Nanobody design review: phosphocarrier protein NPr

The target was phosphocarrier protein NPr from Planctomyces sp. SH-PL14.

Target sequence: MSETMTLNRTVTVVNENGLHMIPCSLMVRLIKDFQGDVRLSNGQHEADCKSMFDLLQLAAAPGTTLSLTVTGEQAEIMAEQISRFFENGFKLES

Starting nanobody, numbered sequentially along the chain: QVQLVESGGGLVQAGGSLRLSCVVSGSVPSLYVMGWYRQAPGKQRELVAAIDNVDTTYYVDSVKGRFTISKDNAKKTVYLQMNSLKPEDTADYFCNLEQRGYGVSNVWGQGTQVTVSS

Co-folded model of the target and the binder:
Amino acid sequence: MSETMTLNRTVTVVNENGLHMIPCSLMVRLIKDFQGDVRLSNGQHEADCKSMFDLLQLAAAPGTTLSLTVTGEQAEIMAEQISRFFENGFKLES
Amino acid sequence: QVQLVESGGGLVQAGGSLRLSCVVSGSVPSLYVMGWYRQAPGKQRELVAAIDNVDTTYYVDSVKGRFTISKDNAKKTVYLQMNSLKPEDTADYFCNLEQRGYGVSNVWGQGTQVTVSS
């Protein structure tokens, strides 16, 4: 039985238009089968990353740094996947 | 250029149904999200439902189980089926397209009014 972990990471919004509907949709698709909890915080508001609506409310502009918290089985793998997703600008190359 | 035209709004009694349509004209890239937003008087515009290019759907909690977003790619139309309507669903409903291809753009329709009487 894999052990449940909670991991904290910092991620940065690097794409030009920030965390709008498309990146939020792609985030939800990335984590939809993960059995744990995934949260993002801008310091004022915390979003459940399985909720597109929560993610949109973060209103994260380019350059915004967010706190990522992943809790669950294989949380390290999920946190790495999400970190790479942010680093790649949500794979939204111009 | 892309244009959106909404239709299907109107006056309906509580418990009734309406189907909103949003016809898309122009060329849409392969990566997009379309959504229905609503705005009641004195309130901010809020996303109600969305559907992406691979048919993943999203709903705000207040409409889950009552509203269904769908699309017909052949007709270039996105639908919002609204069942079990409540007076609090009264608002202007707007279709939105967020697309990524050449660059990110947002296109809005002019809106269609839904009024739900008790």

All structures and outcomes here were predicted by a model, and none was tested experimentally.

Step 1. Val104Ser, in CDR3, made the starting nanobody less likely to bind, by the model. Valine had rested against Asn17 in a target loop, whereas the serine variant could not be placed reliably. A nonpolar surface may be useful here, even beside a polar residue.

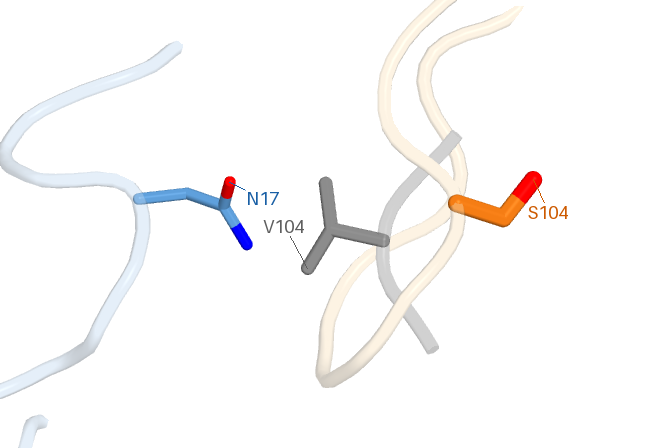
Val104Ser overlaid on the earlier pose near target Asn17, with the old side chain gray, the new one orange and target residues blue. Each close-up shows one of several predicted models, with close polar atoms joined by dashes; some don't hold up in repeat predictions, and the text doesn't count them.

Step 2. With Val33Phe in CDR1, the design was predicted to bind more weakly than the incumbent, still the starting sequence. Valine had nestled against the target's helical Met21 and Ile22. No dependable pose emerged with phenylalanine, whose ring may be too bulky for this hydrophobic site.

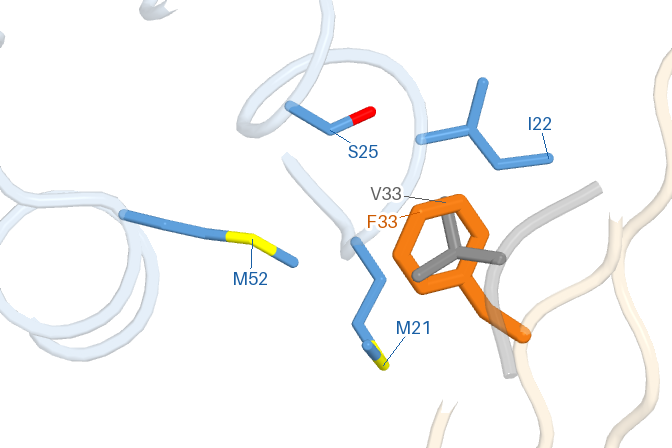
Val33Phe with target Met21, Ile22, Ser25 and Met52.

Step 3. The CDR3 mutation Glu98Tyr lowered the modelled likelihood of binding. Glutamate had lain against target His20, Met21 and Ile22 and hydrogen-bonded to the backbone of Met21 and Ile22. The variant's placement was uncertain. A carboxylate suits the exposed amides at the start of a helix, a role tyrosine probably could not fill.

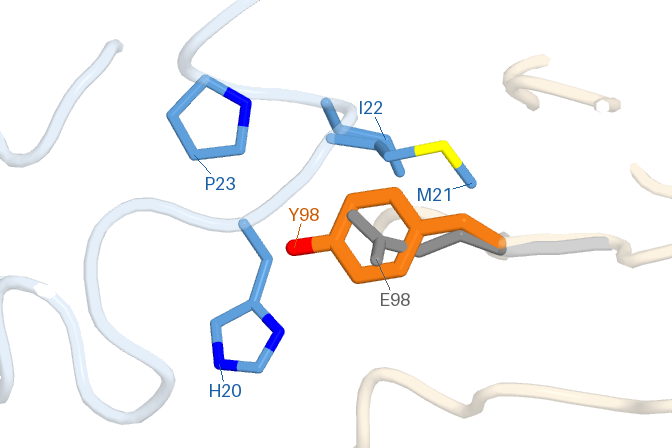
Glu98Tyr laid onto the earlier pose, beside target His20, Met21, Ile22 and Pro23.

Step 4. Predicted binding weakened with Leu31Ser in CDR1. Leucine had made hydrophobic contact with target Ile22, and the model found no convincing arrangement with serine. A small, polar side chain would be expected to cover that isoleucine poorly.

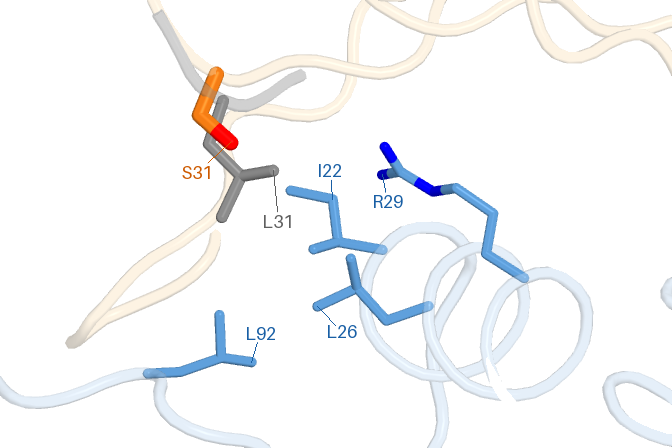
Leu31Ser on the earlier pose, with target Ile22, Leu26, Arg29 and Leu92.

Step 5. Tyr58Ile, in CDR2, was less likely to bind, by the model. Tyrosine had packed against target Ser25, Val28 and Met52 while hydrogen-bonding to the side chain and backbone of Ser25. The isoleucine variant had no trustworthy pose, suggesting that hydrophobic bulk alone could not replace a flat ring bearing a polar group.

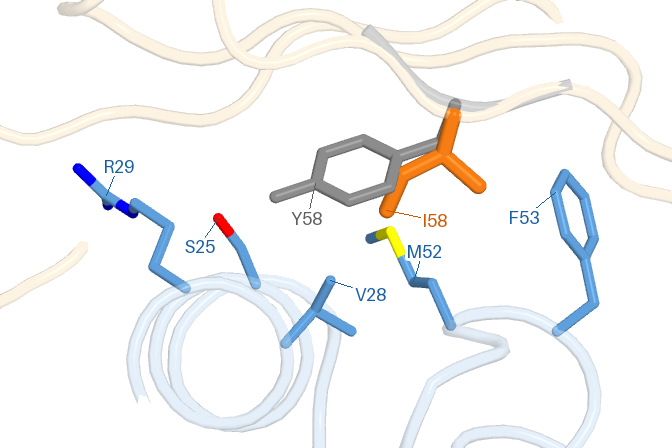
Tyr58Ile superimposed on the earlier pose, near target Ser25, Val28 and Met52.

Step 6. The model predicted weaker binding for Asp52Gly in CDR2. Aspartate had formed a hydrogen bond with target Ser25 and a salt bridge with target Arg29. Glycine has no side chain to do either, which plausibly explains why the complex became uncertain.

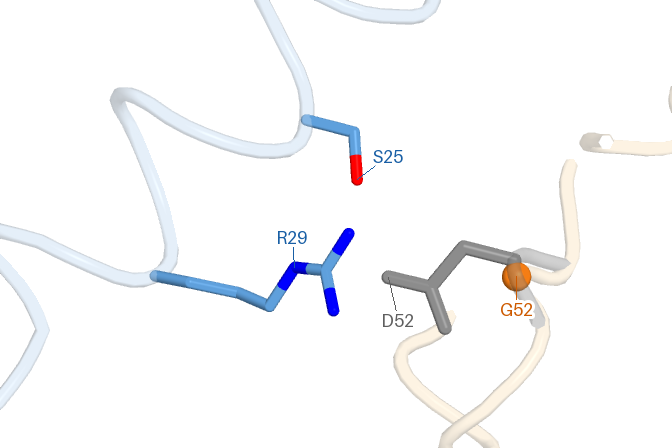
Asp52Gly set on the earlier pose, with target Ser25 and Arg29.

Step 7. Val33Tyr, in CDR1, reduced the predicted chance of binding. Valine's fit against target Met21 and Ile22 gave way to an unreliable pose. Tyrosine and phenylalanine had now both fared poorly, pointing to ring size as the likely problem, with or without a hydroxyl.

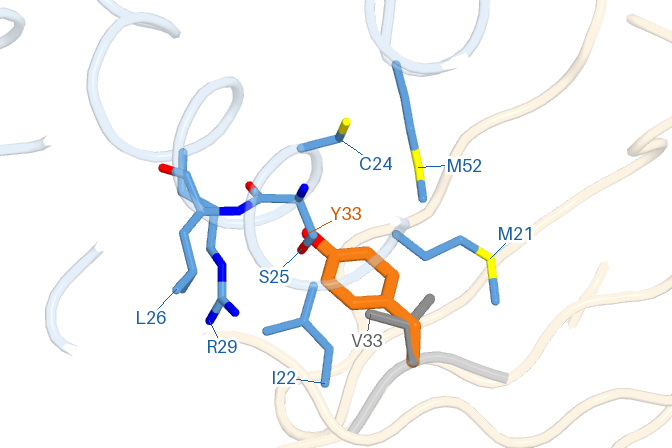
Val33Tyr overlaid on the earlier pose, among target residues including Met21, Ile22, Ser25 and Met52.

Step 8. The conservative CDR1 mutation Leu31Val was predicted to bind more weakly, leaving the starting design as the incumbent. Leucine had reached target Ile22, but the valine variant could not be positioned with confidence. Together with the serine result, this suggested that reach mattered as well as hydrophobicity.

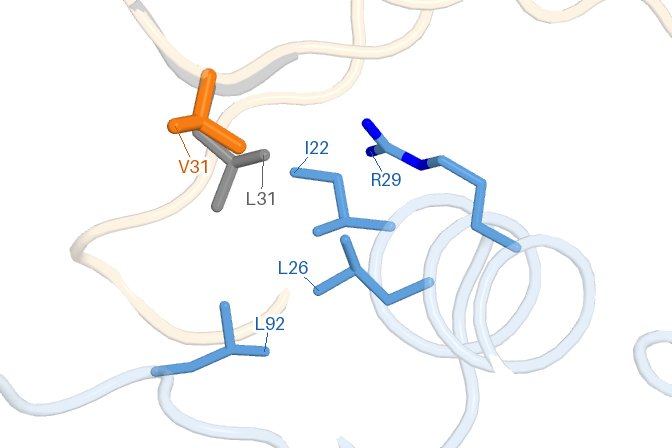
Leu31Val on the earlier pose, alongside target Ile22, Leu26, Arg29 and Leu92.

Step 9. Arg100Glu reversed a charge in CDR3 and made the design far more likely to bind, by the model. It became the incumbent. Arginine had leaned on target Leu92 and hydrogen-bonded to its backbone, while glutamate only grazed target His20 and Ile22. Elsewhere, binder Ala50 lost its packing against target Met52, and binder Tyr58 lost hydrogen bonding to target Ser25. These contacts did not explain the gain, although a better charge balance or loop position might.

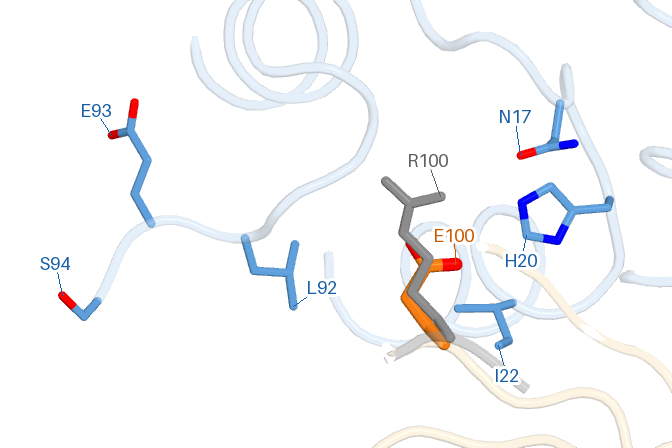
Arg100Glu with target Asn17, His20, Ile22, Leu92, Glu93 and Ser94.

Step 10. Adding Asn53Leu in CDR2 to the Glu100 incumbent gave much weaker predicted binding. In that incumbent, asparagine hydrogen-bonded to target Arg29. Leucine left the model without a credible pose, perhaps because it offered a purely nonpolar side chain to a charged partner.

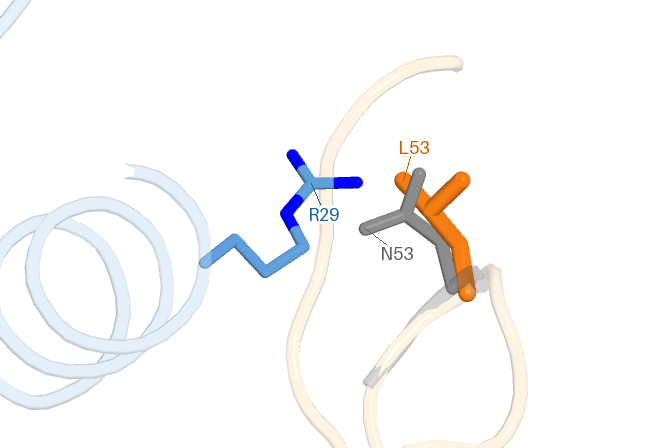
Asn53Leu beside target Arg29.

Step 11. By the model, Ala50Leu in CDR2 was far less likely to bind. Leucine packed against target Met52, which alanine had only brushed, but the binder's framework Leu47 lost its packing on target Met21. The extra bulk may have gained local contact by disturbing the neighboring fit.

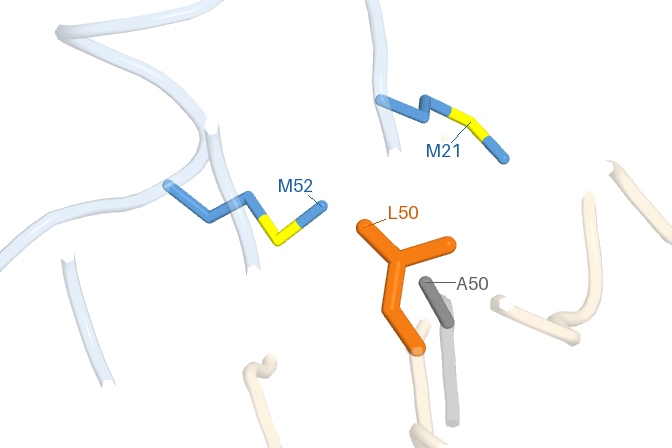
Ala50Leu with target Met21 and Met52.

Step 12. Asn53Ser, in CDR2, was expected to bind more weakly than the incumbent. Asparagine's hydrogen bond to target Arg29 dwindled to a glancing contact, and binder Leu47 no longer packed against target Met21. Serine cost less than leucine had, possibly because it remained polar, but it seemed too short to keep the bond.

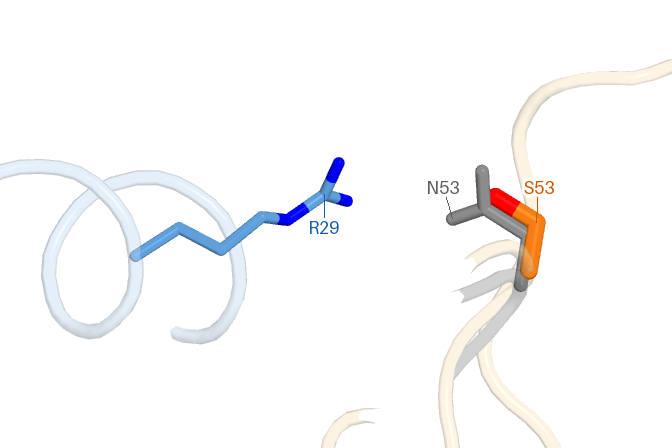
Asn53Ser next to target Arg29.

Step 13. The computed likelihood of binding fell with Asn96Gly in CDR3. Asparagine had only skimmed target Met21, and glycine made no consistent contact with the target. So small a contact change explained little, though glycine may have loosened the base of the loop.

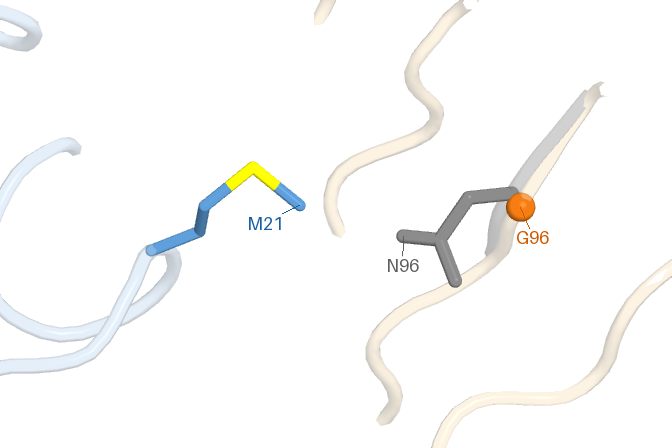
Asn96Gly near target Met21.

Step 14. Tyr58His, in CDR2, was predicted to bind more tightly and joined Arg100Glu in the incumbent. Tyrosine had been packing against target Val28 and Met52. Histidine kept those contacts and added packing and a hydrogen bond with target Ser25, while binder Ala50 settled back against target Met52. Unlike isoleucine, histidine retains a flat ring with polar atoms, and its smaller size may have allowed a closer fit.

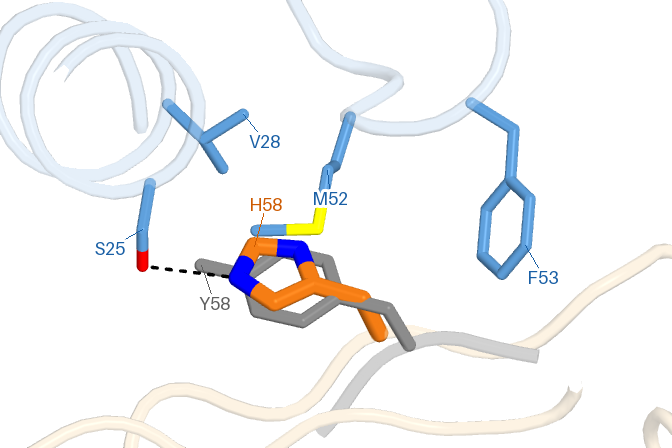
Tyr58His with target Ser25, Val28, Met52 and Phe53.

Step 15. Tyr59Phe, in CDR2, left predicted binding about the same and was not carried forward. Either ring made only marginal contact with target Phe53, so the hydroxyl appeared to matter little.

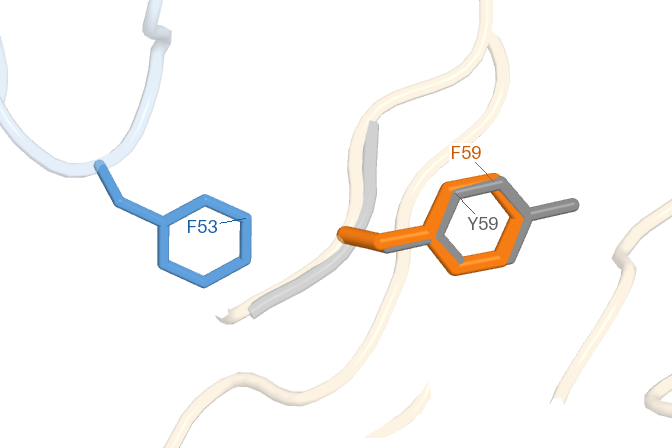
Tyr59Phe beside target Phe53.

Step 16. With Asp52Ser in CDR2, modelled binding was much weaker. Aspartate's salt bridge to target Arg29 vanished, and its hydrogen bond to target Ser25 became a faint touch. Binder Asn53 also lost its hydrogen bond to that arginine. As with glycine, the likely cause was the missing carboxylate, which may also have held the arginine in place for its neighbor.

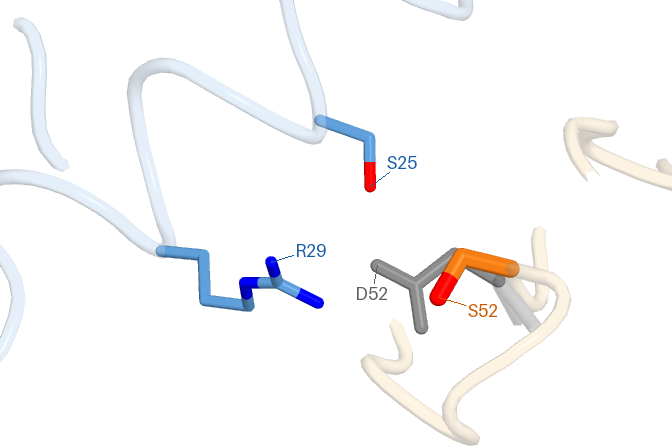
Asp52Ser with target Ser25 and Arg29.

Step 17. Asn96Lys, in CDR3, made binding less likely, by the model, and was dropped. Lysine packed against target Met21, which asparagine had scarcely reached, so lost contact was not the explanation. A charge beside this hydrophobic residue may have been costly. With the glycine result, this suggested a preference for a neutral, medium-sized side chain.

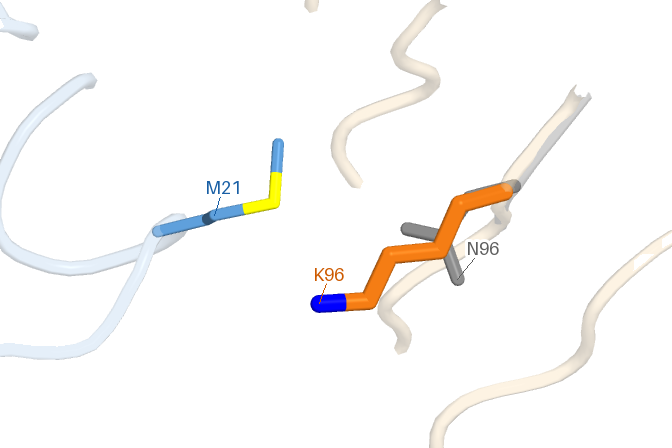
Asn96Lys next to target Met21.

The best design overall carried Arg100Glu and Tyr58His. By the model, it was far more likely to bind than the starting nanobody, although its interface was predicted with only moderate confidence.

Final sequence: QVQLVESGGGLVQAGGSLRLSCVVSGSVPSLYVMGWYRQAPGKQRELVAAIDNVDTTHYVDSVKGRFTISKDNAKKTVYLQMNSLKPEDTADYFCNLEQEGYGVSNVWGQGTQVTVSS

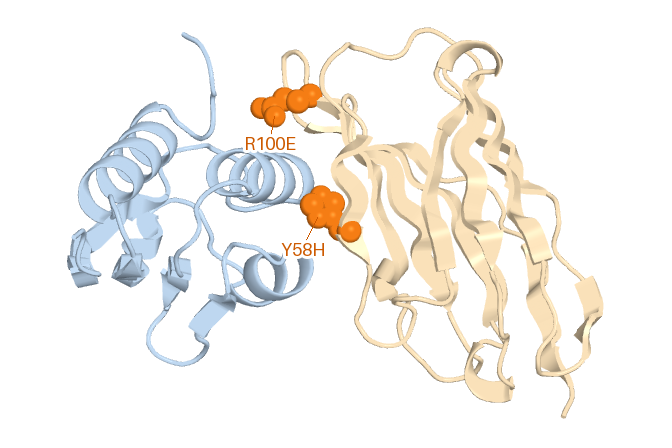
The whole final complex, with the target pale blue, the binder pale orange and the side chains from Tyr58His and Arg100Glu as orange spheres.

On this target, the predictions favored well-fitted nonpolar side chains over Met21, Ile22, Met52 and Phe53. In the binder, that meant leucine's reach at position 31 and compact residues at 33 and 50. Framework Leu47 and Val60 covered the same patch, though neither was varied. Nearby, binder Val104 lay against target Asn17 and His20, and valine was preferred there to serine.

The favored polar contacts came from a carboxylate at binder position 98, meeting the backbone of target Met21 and Ile22, and from binder Asp52 and Asn53, engaging target Arg29. Binder position 58 did best with histidine, a small hydrogen-bonding ring facing target Ser25, Val28 and Met52. Glutamate in place of arginine at binder position 100 brought the largest predicted gain, for reasons the contacts left open.

The predictions argued against aromatic rings at binder position 33, leucine's bulk at 50, shorter side chains at 31, loss of the polar contacts at 52, 53 or 98, and glycine or lysine at 96. Extra packing alone was a poor guide, since both Ala50Leu and Asn96Lys added it locally and were predicted to bind more weakly.